# Refining a minibinder against MntR

MntR is a bacterial transcriptional regulator that senses manganese. The site considered here is a largely helical surface, with aromatic and aliphatic side chains interspersed with polar and charged ones.

Target sequence: MKLSSSLEDYLETIYEIVEEKGAAKPRDIARGRDVAASSVTSALKHLARLGLVNHAPYDLVTLTEEGEQLAKAVTRKHSVLKEFFEKVLEIDEETADSCACGIEHVIPDDVLTRFIAYLKFVEKCGFSGRRWQEGTGFVCNCITHKTEEDDSLEDSVL

Starting binder sequence: SNSSSSKKRKIRIAIALAIEWMLKVYKVLKEKEDKGEELTEEDFEILDSYAMDFLRKVRKVLKN

In silico complex, binder last:
């Protein structure tokens, strides 16, 4: 299922609130998104129609099973990008969050999905695991192999 | 202390470099997927060179 960037952002916000508080209220969603209450109402109607949220009595919003799975996937991509920007660009959390959000809105989803998969592979075998098992000598042949010694030129053959 | 304007420009450049890197990775992965092929050692060497080029450029931008 494919959502607009706006609805994905709402779903992510709802997931974060539900994770923290057990359920989301429209007021909390409006505050988290910095938008008007009418915008939240419209978004919730759309998400409910898609089967992604429950708009329960007494103003409570929770996620369906499908909604939670999709929200987790979106949240994971955002978190990976945010953490990457914080570590590599050495910028504050709020700026990194804005950059991750902006990238998600601009980059086609299939590009972003494959890049995130690549970053997770590198994290397991490469960059963040550069000293992965130094005691064992296990080094991912793809990335960490070259960075340890070579701060010089990349006039290397291949 | 240092100019906020200068820091913002450096961050924009770094983000542009990151987007360029993302597209290079996509091209490699997508081409193999379209052919039904698995990544080879040569493909990983190419991906590694892209990552190193990104890191070198970003460090240069942030250092200056």
């Amino acid at each position: 299922m494919k959502l607009s960037s706006s609805l994905e952002d709402y779903l992510e916000t709802i997931y974060e609130i539900v994770e923290e508080k057990g359920a989301a209220k429209p007021r909390d969603i409006a505050r988290g998104r910095d938008v008007a209450a009418s915008s939240v109402t419209s978004a919730l109607k759309h998400l409910a129609r898609l089967g992604l949220v429950n708009h329960a009595p007494y103003d409570l919003v929770t996620l369906t099973e499908e909604g939670e799975q999709l929200a987790k996937a979106v949240t994971r991509k955002h978190s990976v990008l945010k953490e990457f920007f914080e570590k590599v660009l050495e910028i504050d959390e709020e700026t990194a969050d804005s950059c991750a959000c902006g990238i998600e809105h601009v980059i086609p989803d299939d590009v972003l999905t494959r890049f995130i998969a690549y970053l997770k592979f590198v994290e397991k075998c490469g960059f963040s695991g550069r000293r992965w098992q130094e005691g064992t000598g296990f080094v991912c042949n793809c990335i960490t192999h070259k960075t340890e010694e070579d701060d010089s030129l990349e006039d290397s053959v291949l | 202390s240092n100019s906020s304007s200068s820091k913002k420009r450096k961050i924009r450049i770094a983000i542009a470099l990151a987007i360029e890197w993302m597209l290079k990775v996509y091209k490699v992965l997508k081409e193999k997927e379209d052919k039904g092929e698995e990544l080879t050692e040569e493909d990983f060497e190419i991906l590694d060179s892209y990552a190193m080029d990104f890191l070198r450029k970003v460090r240069k931008v942030l250092k200056n």

The binder has 64 residues and meets the site with two helices. Below, any residue numbered above 64 is the target's, and the rest are the binder's. Each step mutates the best design so far, called the template, and is compared with it. Every structure and outcome described here is computed, not measured.

## Step 1: A18P and L62F

Ala18, in the first helix, rests on the target's Phe85, and Leu62, in the second, touches Leu89. Together the mutations are predicted to bind far worse, and no reliable binding arrangement emerges. Proline lacks the backbone NH needed for helical hydrogen bonding, making it the likelier culprit, though neither mutation is tested alone.

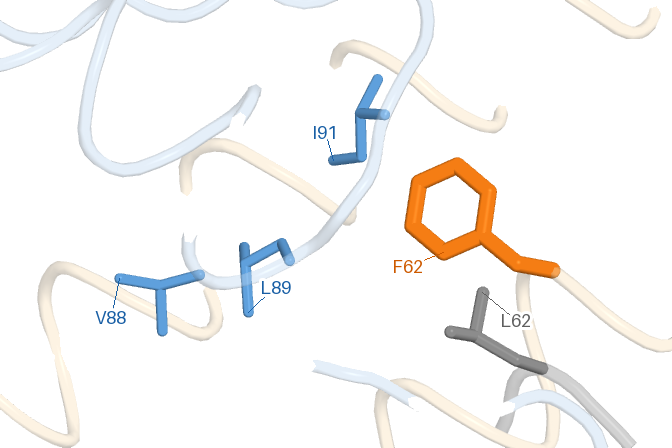
L62F near Val88, Leu89 and Ile91, with the old side chain gray, the new one orange and the target's residues blue. Dashes in these pictures mark polar contacts in a single prediction; the description keeps to bonds found in a majority of the models.

## Step 2: A18R

Arginine replaces the small Ala18 beside Phe85. The calculation strongly disfavors it and cannot place the binder with confidence. A long, charged side chain probably finds neither room nor a partner here.

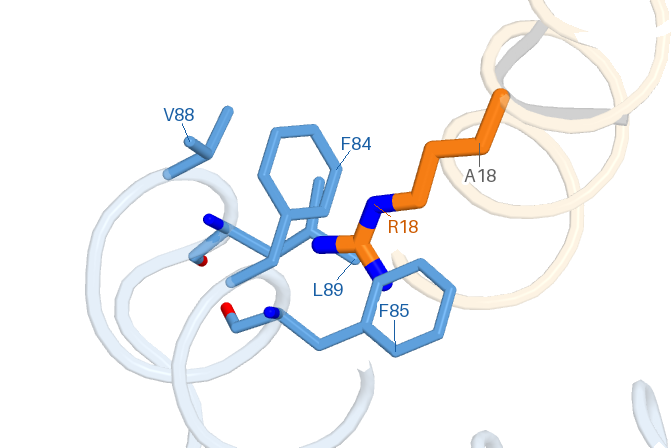
A18R, overlaid on the template's pose, near Phe84, Phe85, Val88 and Leu89.

## Step 3: Y26L

Tyr26, in the first helix, hydrogen-bonds to Asp110 and lies against it, Val111 and Arg114. Leucine comes out far behind in the prediction, with no dependable pose. It offers neither a hydroxyl nor a flat ring, and either loss could matter.

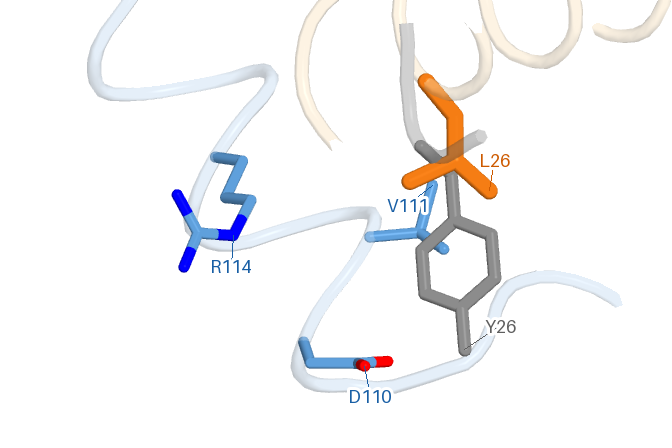
Y26L beside Asp110, Val111 and Arg114.

## Step 4: M52F and R59K

In the second helix, Met52 touches Phe127, while Arg59 has no consistent partner. The pair is expected to enhance affinity and enters the template.

Phe52 keeps the Phe127 contact, and Lys59 remains unengaged. Elsewhere, Ile15 gains Gly102, Ala18 gains Ile103, and Phe54 takes up Leu89 as Leu62 loses it. Aromatic packing at position 52 may help, but the two mutations' effects cannot be separated.

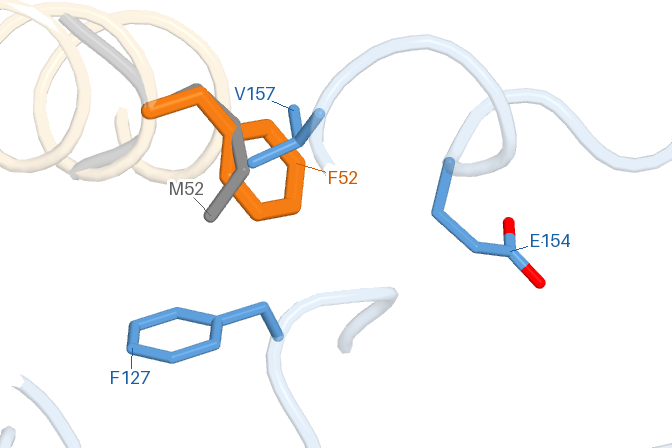
M52F near Phe127, Glu154 and Val157, with the old binder overlaid on the new pose.

## Step 5: L29K

Leu29, in the first helix, leans on Arg114. Lysine is predicted to diminish binding sharply, leaving the binder's placement uncertain. It likely puts a repelling positive charge where leucine could cover the arginine's hydrocarbon stem.

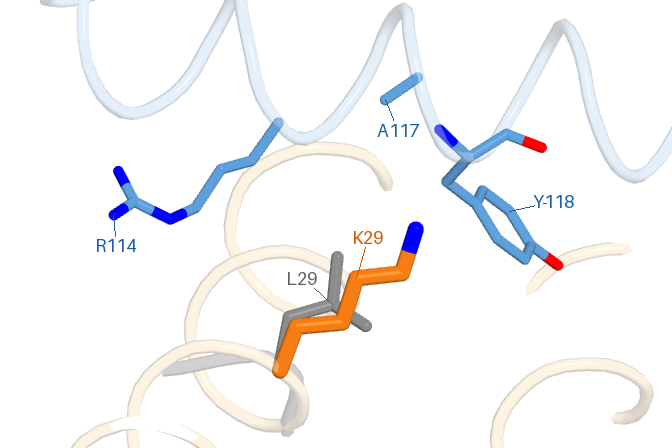
L29K, overlaid on the template's pose, near Arg114, Ala117 and Tyr118.

## Step 6: S6R

Ser6, early in the first helix, makes no lasting contact with MntR. Predicted binding is about the same with arginine, which also finds no partner. The template keeps serine.

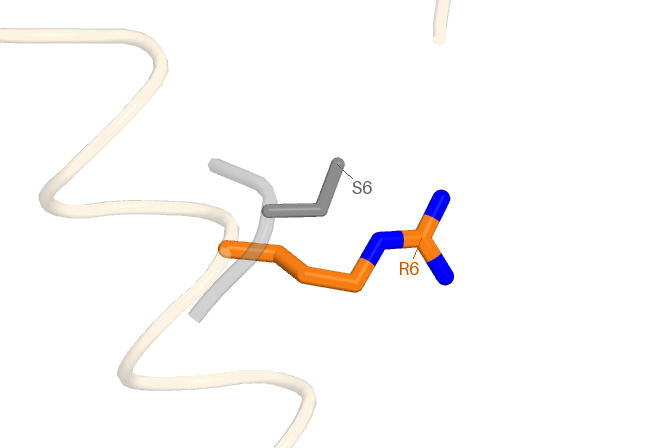
S6R, with no target residue near enough to draw.

## Step 7: I15V

Ile15, in the first helix, sits against Cys99, Gly102 and Ile103. Valine comes out level in the prediction. It loses Gly102 but holds the others, which apparently suffices. Isoleucine stays.

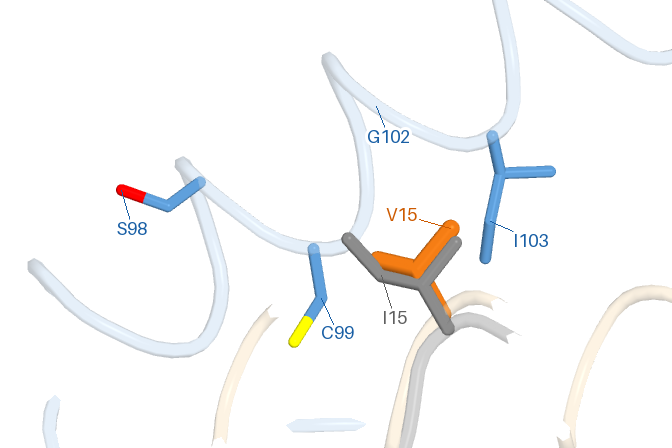
I15V near Ser98, Cys99, Gly102 and Ile103.

## Step 8: A14L

Neighboring Ala14 has no stable target contact in the current template. With leucine, the design is predicted to bind better, so the mutation is carried forward.

Leu14 reaches Cys99, and Lys7 gains a salt bridge with Glu94. The longer nonpolar side chain probably fills a gap that alanine leaves open.

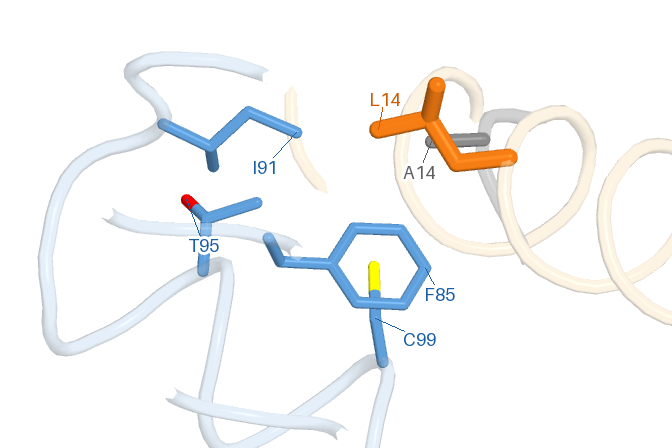
A14L among Phe85, Ile91, Thr95 and Cys99.

## Step 9: T40S

Thr40, in the loop between the binder's helices, has no regular target partner. The calculation is indifferent to serine, which likewise stays out of the interface. Threonine is retained.

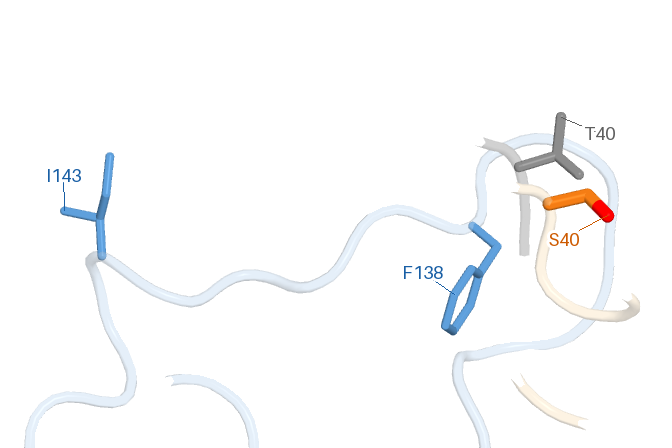
T40S, with Phe138 and Ile143 nearby.

## Step 10: L14S

Serine replaces Leu14, which touches Cys99. This is expected to reduce affinity.

Ser14 loses that contact and the binder shifts, separating Ala18 from Ile103, Ile19 from Val106 and Trp21 from Tyr118. As with alanine, a short side chain seems unable to brace this end of the helix.

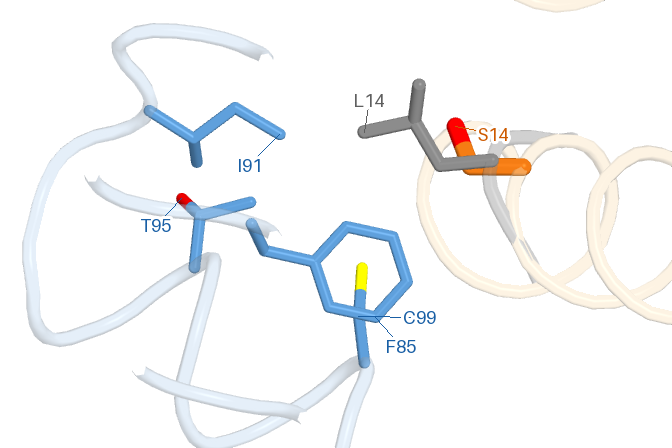
L14S among Phe85, Ile91, Thr95 and Cys99.

## Step 11: L14W and F52I

Leu14 lies on Cys99, while Phe52 has no persistent contact in this template. The double mutant is predicted to bind much worse.

Trp14 touches Leu89, Ile91, Thr95 and Cys99, and Ile52 stays unengaged. However, Trp21 loses Tyr118, Phe54 loses Phe84 and Leu62 loses Ile91. The large ring may wedge the surfaces apart, although F52I could also be responsible. More contact at one position need not improve the whole interface.

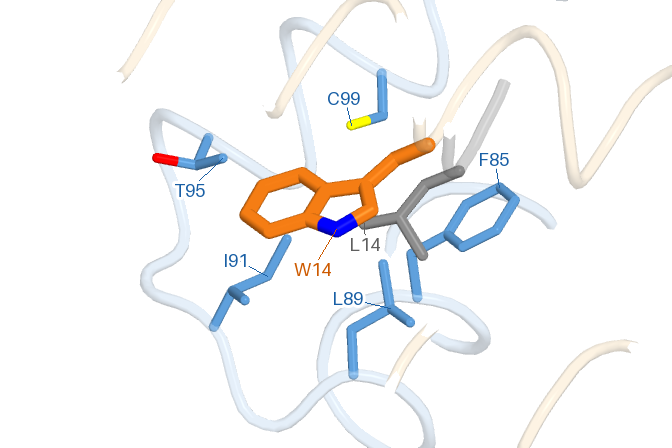
L14W near Phe85, Leu89, Ile91, Thr95 and Cys99.

## Step 12: I11V

Ile11, in the first helix, meets Thr95 and Ser98. Valine leaves expected affinity essentially unchanged. It keeps only Ser98, suggesting that the Thr95 contact contributes little. The template retains isoleucine.

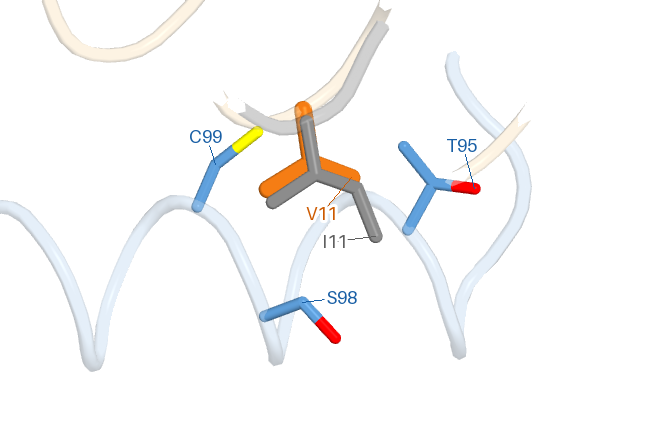
I11V beside Thr95, Ser98 and Cys99.

## Step 13: M22R

Met22, midway along the first helix, nestles among Ile103, Ile107, Leu112 and Phe115. Arginine falls far behind in the prediction, and no convincing complex forms. Burying a charge in this hydrophobic pocket is probably too costly.

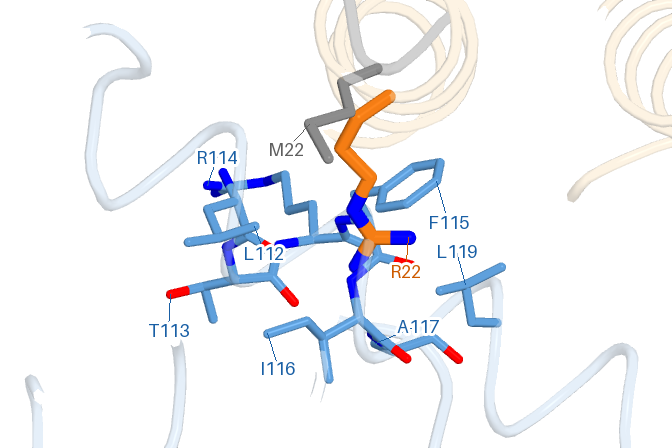
M22R, overlaid on the template's pose, near Leu112, Arg114, Phe115 and Leu119.

## Step 14: L47A

Leu47, in the second helix, rests against Tyr118. Trimming it to alanine is disfavored by the calculation.

Ala47 still touches Tyr118, Phe44 gains Arg130, and Asp48 forms a hydrogen bond to Tyr118 and a salt bridge with Arg130. These gains do not explain the result. Leucine may cover the ring more fully or support the binder's own fold.

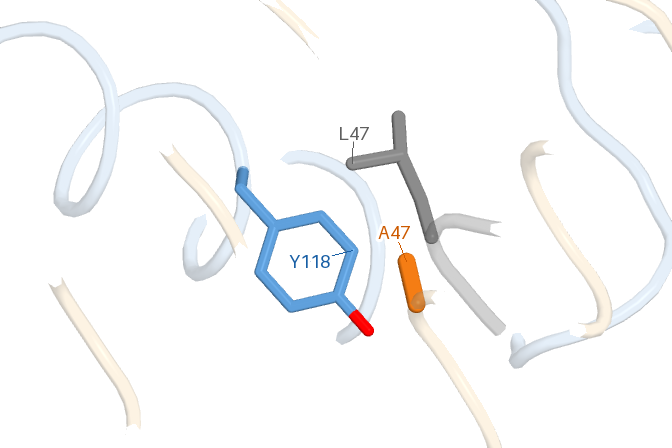
L47A against Tyr118.

## Step 15: I11F and V25D

In the first helix, Ile11 contacts Thr95 and Ser98, and Val25 lies against Phe115 and Tyr118. The combination is expected to reduce affinity greatly and yields no trustworthy pose. Aspartate is a poor match for an aromatic patch, but crowding by Phe11 cannot be excluded.

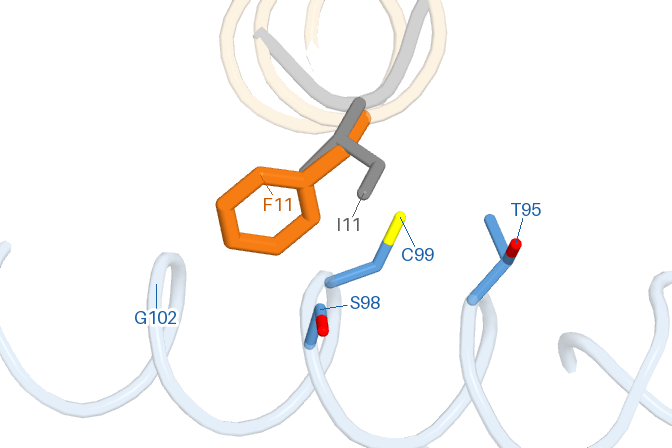
I11F, overlaid on the template's pose, near Thr95, Ser98, Cys99 and Gly102.

## Step 16: M22F

Phenylalanine replaces Met22 in the pocket of Ile103, Ile107, Leu112 and Phe115. It is predicted to boost binding and joins the template.

Phe22 keeps Ile107 and Phe115 while exchanging the others for Leu81 and Phe84. Leu14 gains Ile91, Ala18 moves from Ile103 to Phe85, and Ile19 from Val106 to Ile103, while Lys7 loses a salt bridge with Asp92. A rigid, uncharged ring plausibly fills this partly aromatic pocket better than flexible methionine.

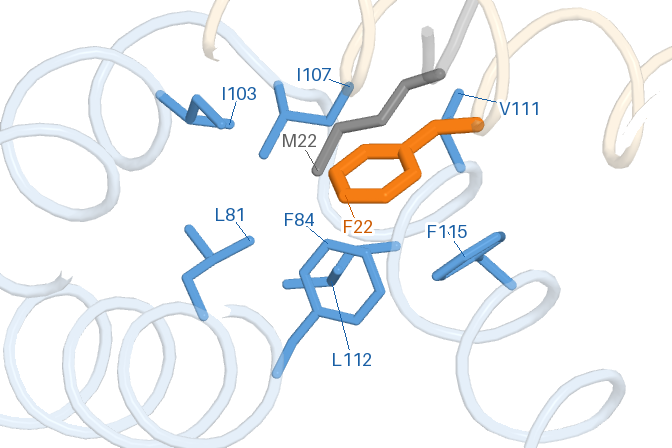
M22F among Leu81, Phe84, Ile103, Ile107, Val111, Leu112 and Phe115.

## Step 17: V25W

Tryptophan replaces Val25, which touches Phe115 and Tyr118. The variant comes out far behind in the prediction.

Trp25 keeps Tyr118 but trades Phe115 for Arg114, and the binder moves. Ile19 regains Val106, while Leu14 loses Ile91, Ala18 loses Phe85 and Leu23 loses Val111. The space appears too tight for so large a ring.

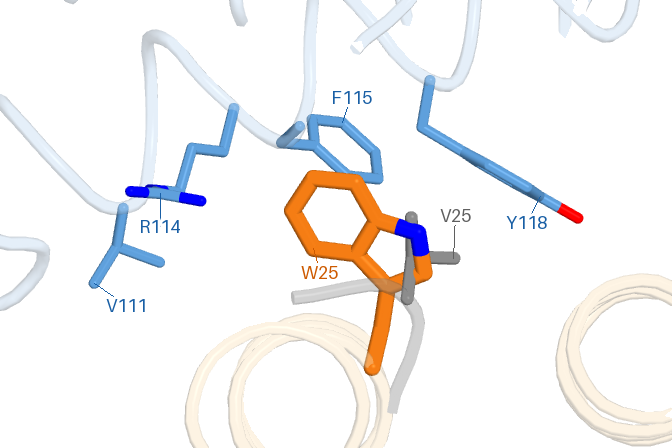
V25W near Val111, Arg114, Phe115 and Tyr118.

## The resulting design

The best design carries A14L, M22F, M52F and R59K. It is predicted to bind far better than the starting binder, with a confidently modelled interface.

Final binder sequence: SNSSSSKKRKIRILIALAIEWFLKVYKVLKEKEDKGEELTEEDFEILDSYAFDFLRKVKKVLKN

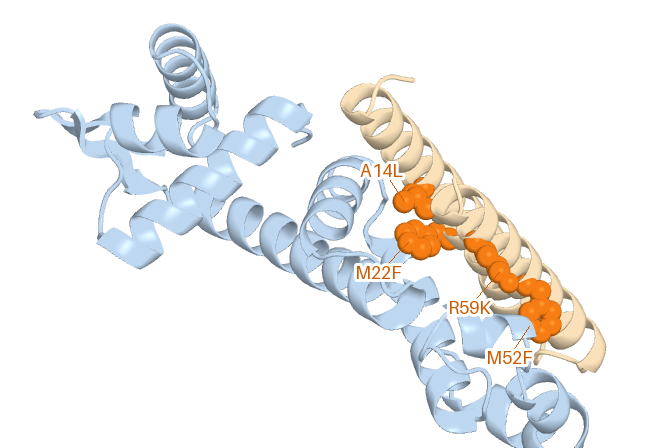
The final complex, with MntR pale blue, the binder pale orange and the side chains that differ from the start as orange spheres.

## What MntR wants from a binder

The predictions favor a hydrophobic stripe along the binder's first helix, sized to each part of the site. Position 14 suits leucine against Ile91 and Cys99, and position 22 suits phenylalanine among Leu81, Phe84, Ile107 and Phe115. Small alanine fits at 18 beside Phe85, and compact valine at 25 against Phe115 and Tyr118. Positions 11 and 15 each accept isoleucine or valine. Trp21 also covers Phe84 and Phe115, though it is never varied.

Near Asp110 and Arg114, the calculations favor tyrosine at 26 and uncharged leucine at 29, with Glu33 supplying a modelled salt bridge to Arg114. On the second helix, they prefer leucine at 47 against Tyr118. Phe52 on Phe127 and Lys59, which touches Trp132 in the final model, are supported only as a pair. The mutations tried at positions 6 and 40 make little difference.

The predictions argue against positive charge at 18, 22 or 29, short side chains at 14 or 47, tryptophan at 25 and leucine at 26. Proline at 18, tryptophan at 14 and aspartate at 25 are also suspect, though each appears only alongside another mutation.